The nanobody covered a largely helical patch on a bacterial SCP2 domain-containing protein, where hydrophobic side chains lay among a few polar and basic ones. All structures and outcomes described here were predicted by computation, and none was measured.

Target sequence: MTLVEALQTMAANFNPALAKGVNAVIQLNATGDGGGNYALAIADGKFDVQEGVVEQPTVTINVAAQDWIDIIGGRLDPTKAFMSGKLRIAGDLGLMMRFQRMFMTG

Starting nanobody: QWQLVESGGGLVQAGGSLRLSCTASGFIFSEVVFGWYRQTAGNEREWVAFIEIDGEPHYADSVKGRFTISRDNAKNTVYLQMNSLKPEDTAVYYCAALEPETFTLSWGQGTPVTVSS

Predicted complex (target, then binder):
């Protein structure tokens, strides 16, 4: 699985009903081989992914590309990644509660 | 208010052992993931170990095989058993509890550990 494929999987899992009233940009900075920087925009119940860096994201996520791929692929639990320092999150942390729910199945 | 209080730090000779305790209050202890972190002056806090709700432990490579994290839900306490201590284990040790929905950590005040050679 590539980083682009992981981002496509996120888009496929996105739940617009749980994104009501949310307008946010999450800056994903994925390091290492196959990495890249992506702006993950949530607006009007829609999820959009653009390659690049935004000036004032709502939340910044710093993670190795392979770790992000493993999180999205269900091979690495995001709690385990966060506790061990693999997943670094800064910004509006109240939004992270809603973000997790928008992309969770079940 | 989530409250965490560490104890059990001190001075120990290299090769020795210490047991750190972290007593928690203000939340349902059995539903929370806990971790131990350590910090030396001028450096970022370093992850040491964490323990899941079901008791599954996880360790940094630098401590694997020497340190054991455990939890006692009846006593609202998390432990870090530190064996075969080395001078490089000298740090302030912090207990942390994960607020799961916001990915934020609530921290204790820390307990200093000094390992002399």
């Amino acid at each position: 699985m590539t980083l682009v494929e992981a981002l496509q999987t996120m888009a496929a899992n996105f739940n617009p009903a749980l994104a009501k009233g949310v307008n946010a940009v999450i800056q994903l900075n994925a390091t290492g081989d196959g990495g890249g920087n992506y702006a993950l925009a949530i607006a009007d119940g829609k999820f959009d992914v653009q390659e690049g860096v935004v000036e004032q994201p709502t939340v910044t996520i710093n993670v190795a590309a392979q770790d992000w791929i493993d999180i999205i692929g269900g091979r690495l639990d995001p709690t385990k990644a966060f506790m061990s320092g693999k997943l670094r999150i800064a910004g509006d942390l109240g939004l992270m509660m809603r973000f997790q729910r928008m992309f969770m199945t079940g | 208010q989530w409250q965490l209080v560490e104890s059990g730090g001190g001075l120990v000779q290299a090769g020795g052992s210490l047991r750190l305790s972290c007593t928690a209050s203000g939340f349902i202890f059995s539903e929370v993931v806990f971790g131990w972190y350590r910090q030396t002056a001028g450096n970022e806090r370093e992850w040491v170990a964490f323990i899941e709700i079901d008791g599954e432990p996880h360790y940094a490579d630098s401590v694997k095989g020497r340190f054991t994290i455990s939890r006692d839900n009846a006593k609202n306490t998390v432990y870090l058993q530190m064996n075969s201590l080395k001078p490089e284990d000298t740090a302030v040790y912090y207990c942390a509890a994960l607020e799961p929905e916001t990915f934020t950590l609530s921290w204790g005040q820390g307990t200093p550990v000094t390992v002399s050679s």

Residues are numbered sequentially along each chain, not by an antibody scheme. At the start, the nanobody's CDR1, CDR2 and framework met target Thr79, Lys80, Met83 and Ser84, while CDR3 reached from target Phe82 across to Leu93, Met97 and Arg101. Each mutant was built on and compared with the reference, the best design up to that point.

Val33→Phe changed a CDR1 residue that rested against target Thr79 and Met83. The mutant outperformed the starting design in silico and became the reference. Phe33 kept both partners, probably covering them more fully with its ring. Nearby, binder Glu52 replaced His58 against target Lys80.

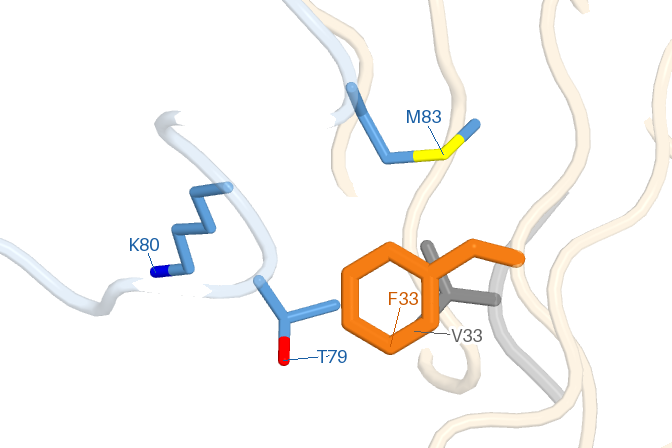
Val33→Phe is shown with target Thr79, Lys80 and Met83, with the old side chain in gray, the new one in orange and the target's residues in blue. Only one of the repeated predictions is pictured each time, with dashes for its possible hydrogen bonds; the description keeps to bonds found in a majority of the models.

In CDR3, Leu98→Val shortened a side chain touching target Phe82 and Met83. Predicted affinity decreased. Valine still reached both residues, but presumably filled the space beside them less well.

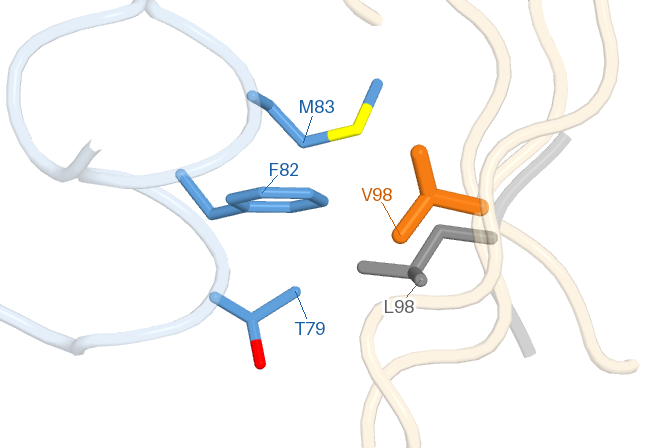
Leu98→Val is shown with target Thr79, Phe82 and Met83.

Phe34→Val and Phe50→Tyr came together. Phe34 in CDR1 only grazed target Met83, whereas Phe50 in CDR2 lay against target Lys80, Met83 and Ser84. The pair was predicted to be neutral and was not kept. Both positions retained their contacts, suggesting that tyrosine's ring could stand in for phenylalanine's, although the changes might have offset each other.

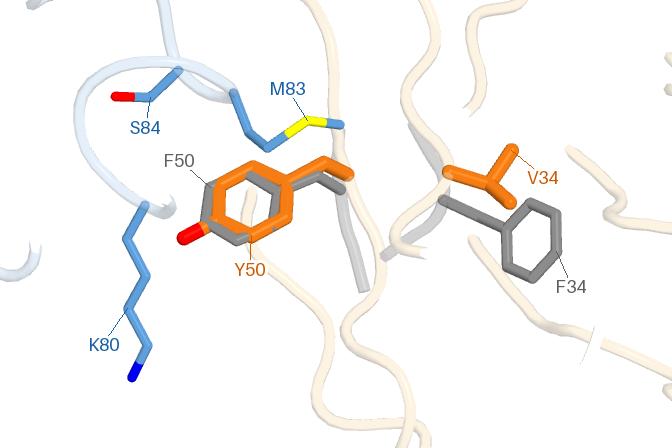
Phe50→Tyr and Phe34→Val appear beside target Lys80, Met83 and Ser84.

Phe33→Asn put a small amide in place of the ring on target Thr79 and Met83. The predicted loss was large. No reliable binding mode emerged, consistent with a site that preferred hydrophobic side chains such as valine and phenylalanine.

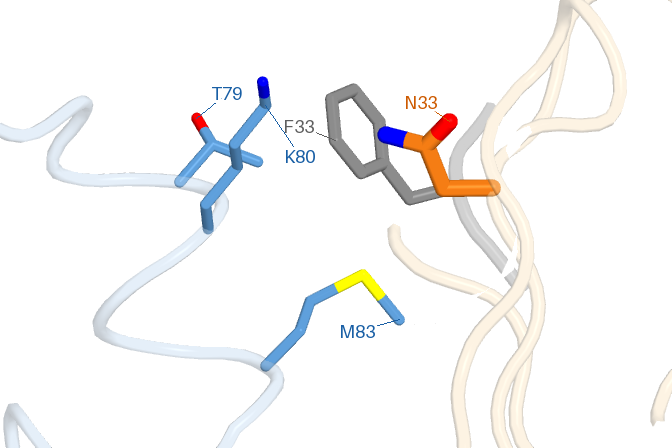
Phe33→Asn is drawn with target Thr79, Lys80 and Met83.

Phe50→Leu exchanged the ring against target Lys80, Met83 and Ser84 for a branched aliphatic group. This was predicted to be strongly deleterious, and the nanobody could not be placed with confidence. Hydrophobicity alone apparently did not replace a flat aromatic face.

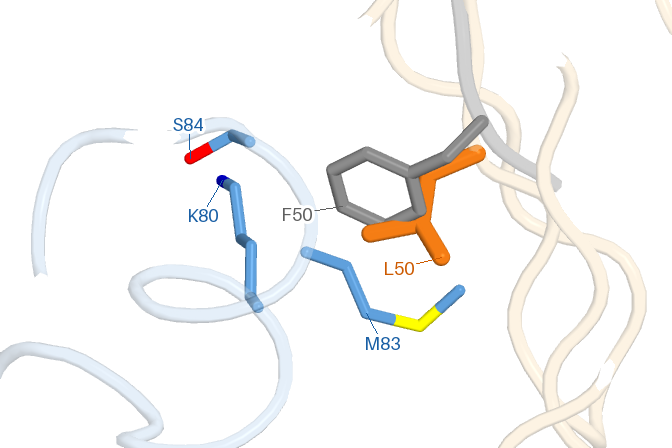
Phe50→Leu is shown with target Lys80, Met83 and Ser84.

Gly35→Met added a long side chain where CDR1 had just brushed target Met83. Predicted affinity fell sharply, and the complex became uncertain. Methionine may have crowded the space that target Met83 occupied.

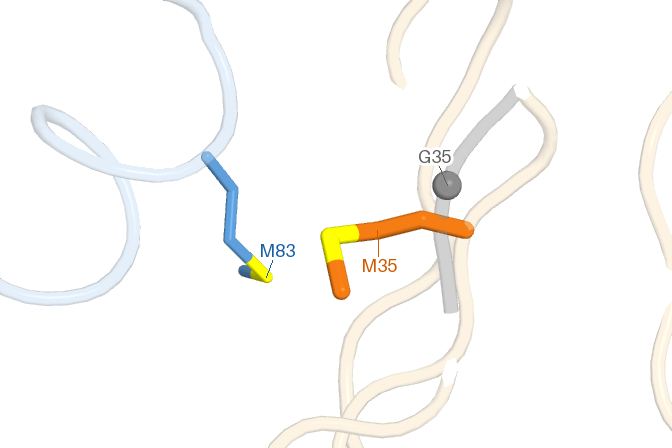
Gly35→Met appears next to target Met83.

Phe103→Arg altered the CDR3 residue lodged among target Phe82, Ile89, Leu93, Met96 and Met97. The mutant badly underperformed in silico and gave no dependable arrangement. Burying a charge among these nonpolar residues was probably costly.

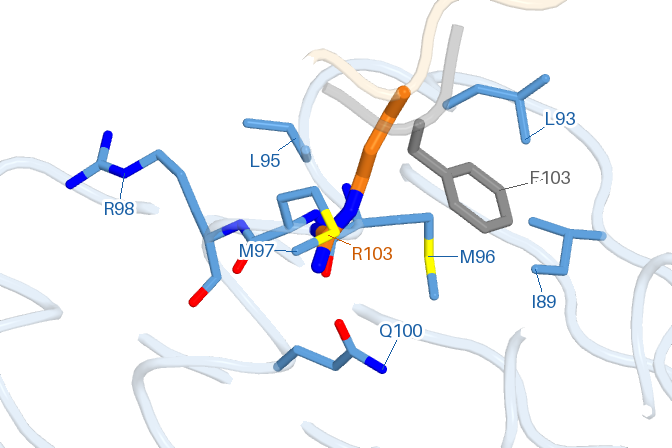
Phe103→Arg is laid onto the reference's pose, among target residues including Ile89, Leu93, Met96 and Met97.

Phe50→Ile placed a β-branched residue where the ring met target Lys80, Met83 and Ser84. It was expected to hurt severely. As with leucine, no convincing complex formed in the prediction, again pointing to the missing ring.

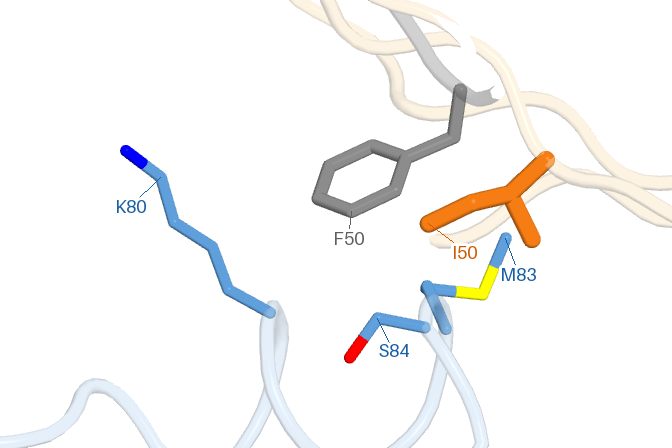
Phe50→Ile is drawn with target Lys80, Met83 and Ser84.

Leu98→Phe enlarged the side chain on target Phe82 and Met83. Predicted affinity increased, and the change was carried forward. Phe98 held those contacts and added target Thr79, while the backbone of binder Pro100 gained a hydrogen bond to target Gln100. The ring likely filled room that leucine and valine had left open.

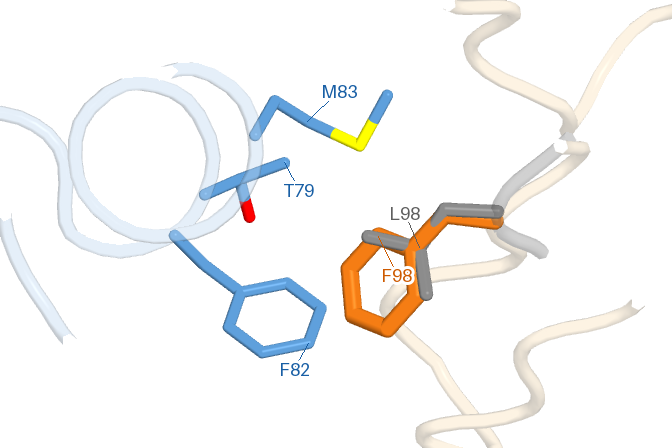
Leu98→Phe is shown with target Thr79, Phe82 and Met83.

Phe103→Met substituted a flexible chain for the ring contacting target Phe82, Ile89, Leu93, Met96 and Met97. The result was a predicted loss. Methionine missed target Phe82 and Ile89, and binder Pro100 lost its hydrogen bond. It seemed to suit this greasy site better than arginine had, without spanning it.

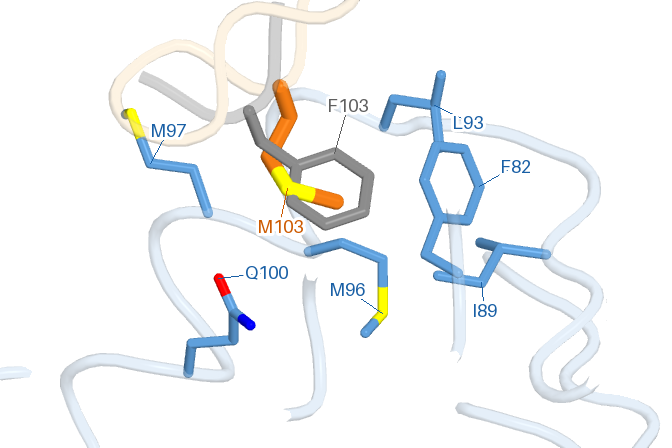
Phe103→Met appears with target Phe82, Ile89, Leu93, Met96, Met97 and Gln100.

Phe98→Ser swapped the ring on target Thr79, Phe82 and Met83 for a small polar group. The mutant underperformed the reference in silico. Serine made only glancing contact with target Phe82 and Met83, and binder Phe103 slipped off target Leu93 and Met97. New contacts from binder Glu101 and Thr102 apparently did not make up for the lost packing.

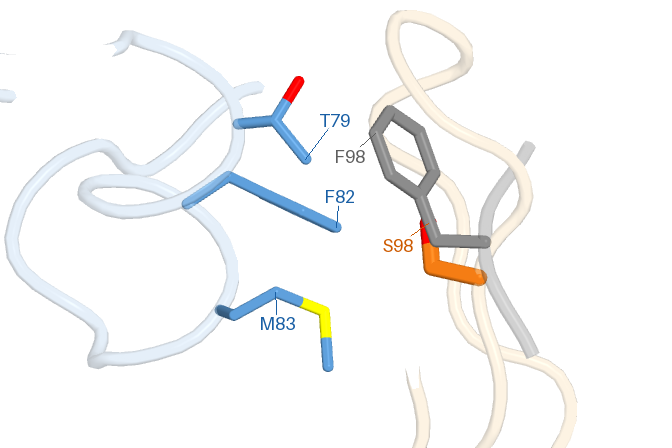
Phe98→Ser is drawn with target Thr79, Phe82 and Met83.

Phe50→Leu was then paired with Glu52→Asp. Phe50 had covered target Lys80, Met83 and Ser84, and Glu52 had formed a salt bridge with that lysine. The combination was predicted to be deleterious. Leu50 lost target Ser84, but Asp52 kept the bridge and binder His58 gained a hydrogen bond to target Lys80. The loss was milder than with leucine alone, though Asp52 could not be credited, since the reference had also acquired Phe98.

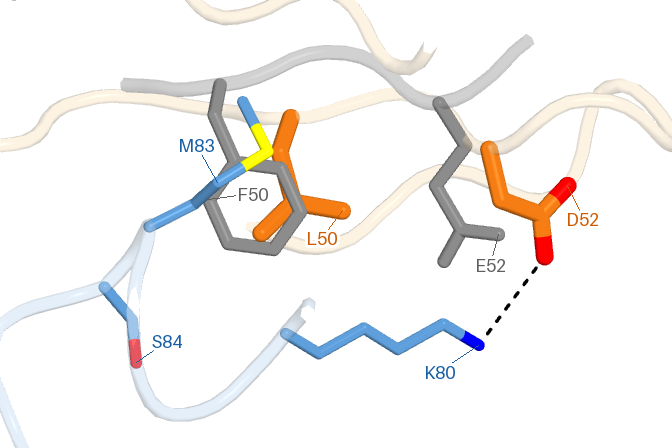
Phe50→Leu and Glu52→Asp are shown with target Lys80, Met83 and Ser84.

Phe34→Leu trimmed a residue in marginal contact with target Met83. It was predicted to be beneficial, and the mutant became the reference. Leu34 was just as peripheral, so the contacts did not explain the gain.

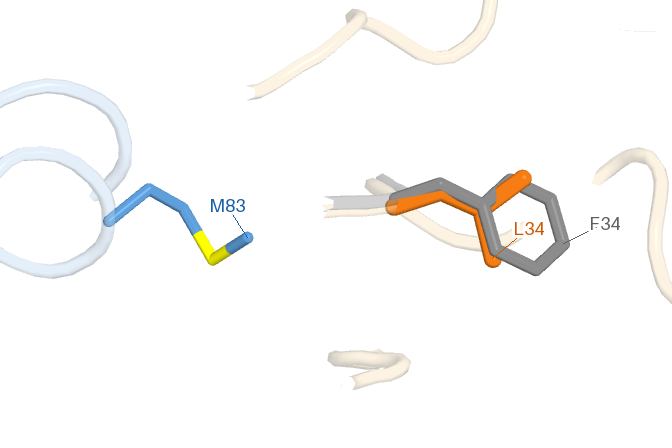
Phe34→Leu appears with target Met83.

Glu52→Tyr replaced the carboxylate paired with target Lys80 by a neutral ring. Predicted affinity decreased steeply. The nanobody adopted a different orientation, with Tyr52 lying against target Ile89 and hydrogen-bonding to its backbone. Lost charge pairing or added bulk may have disfavored the earlier arrangement.

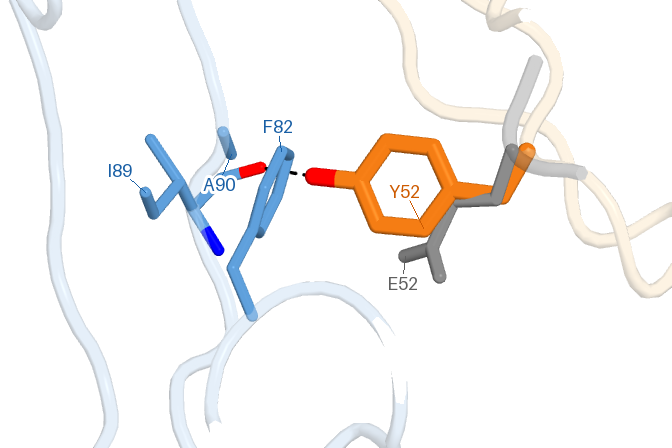
Glu52→Tyr is shown near target Phe82, Ile89 and Ala90, with the old binder laid onto the new pose.

Phe50→Trp and Glu101→Ile changed both the ring on target Lys80, Met83 and Ser84 and a CDR3 residue whose backbone hydrogen-bonded to target Arg101. Together they brought a large predicted loss. The nanobody shifted, leaving Trp50 on target Phe82 and Met83 and Ile101 without a lasting partner. Binder Tyr37 also lost its hydrogen bond to the backbone of target Met83. Tryptophan may have been too big, but neither change was tested alone.

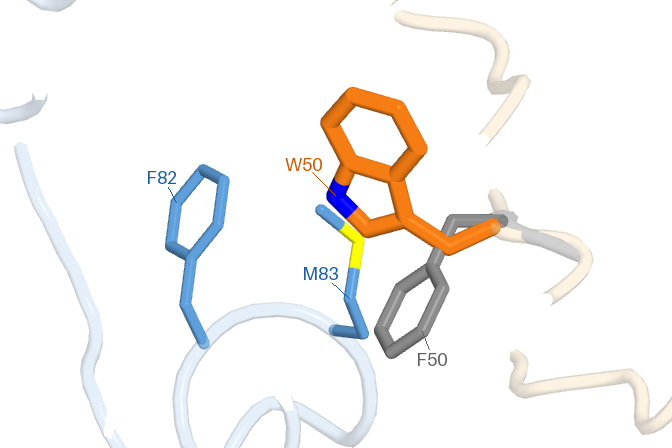
Phe50→Trp is shown near target Phe82 and Met83, with the old binder laid onto the new pose.

Glu31→Asp in CDR1 and Ile53→Pro in CDR2 altered residues with no persistent contact to the target. The pair was expected to help, and both changes were kept. Neither new residue engaged the target steadily either. An effect on loop shape was possible, but the cause remained unassigned.

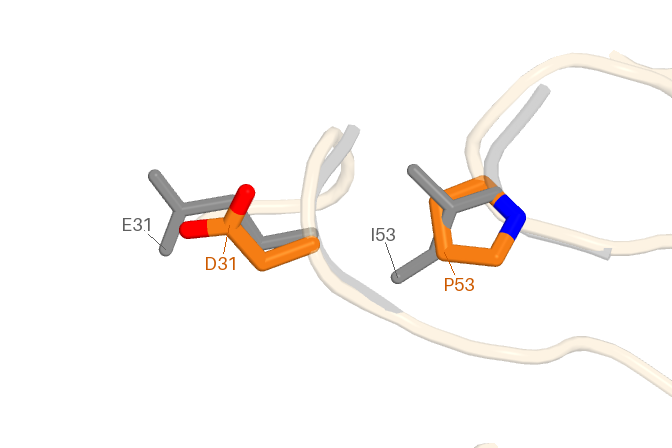
Glu31→Asp and Ile53→Pro are shown with no target residue close enough to draw.

Phe50→Thr introduced a small hydroxyl-bearing residue at the contact with target Lys80, Met83 and Ser84. The mutant underperformed by a wide margin in silico, and its placement was unresolved. Threonine presumably offered too little surface to replace the ring.

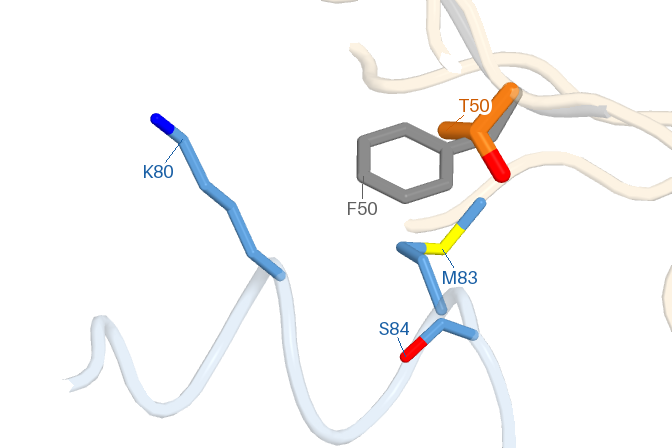
Phe50→Thr is laid onto the reference's pose beside target Lys80, Met83 and Ser84.

Pro100→Leu changed a CDR3 residue that leaned on target Thr79 and made a backbone hydrogen bond to target Gln100. It was predicted to be highly deleterious. Leucine scarcely reached either partner, suggesting that proline's rigidity had held the loop in position.

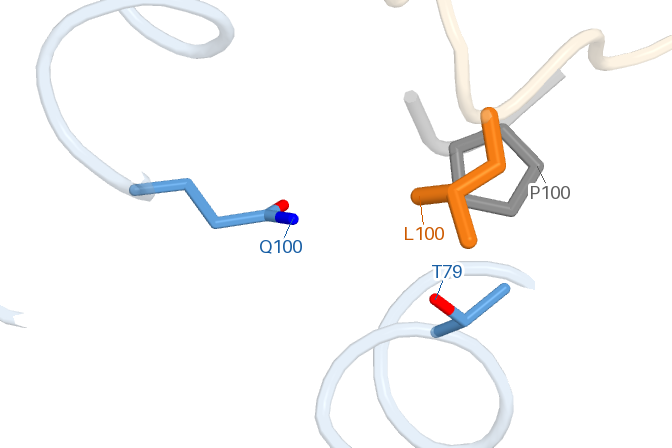
Pro100→Leu is drawn with target Thr79 and Gln100.

The best design combined Glu31→Asp, Val33→Phe, Phe34→Leu, Ile53→Pro and Leu98→Phe. It far outperformed the start in silico, although its interface was predicted with only moderate confidence.

Final nanobody: QWQLVESGGGLVQAGGSLRLSCTASGFIFSDVFLGWYRQTAGNEREWVAFIEPDGEPHYADSVKGRFTISRDNAKNTVYLQMNSLKPEDTAVYYCAAFEPETFTLSWGQGTPVTVSS

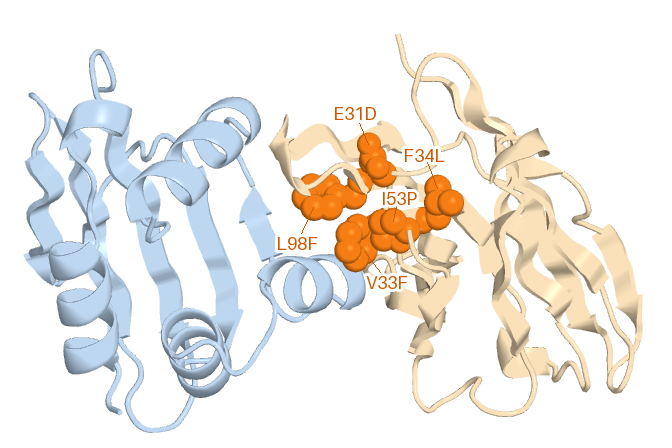
The whole final complex is shown with the target in pale blue, the binder in pale orange and the side chains that differ from the start as orange spheres.

Overall, the predictions favored aromatic cover for target Thr79, Phe82 and Met83, supplied by binder Phe33 and Phe98, with binder Phe103 spanning the patch from target Phe82 and Ile89 to Met97. Binder position 50 did best with phenylalanine, or possibly tyrosine. Around these rings, the favored binder kept an acidic residue at 52 for target Lys80, Tyr37 for the backbone of target Met83, glycine at 35 and proline at 100. Binder Leu34 and the Asp31 and Pro53 pair were also favored, without an evident interface role. The predictions argued against smaller or polar replacements for the rings, aliphatic residues at 50, a positive charge at 103 and added bulk at 35 or 52.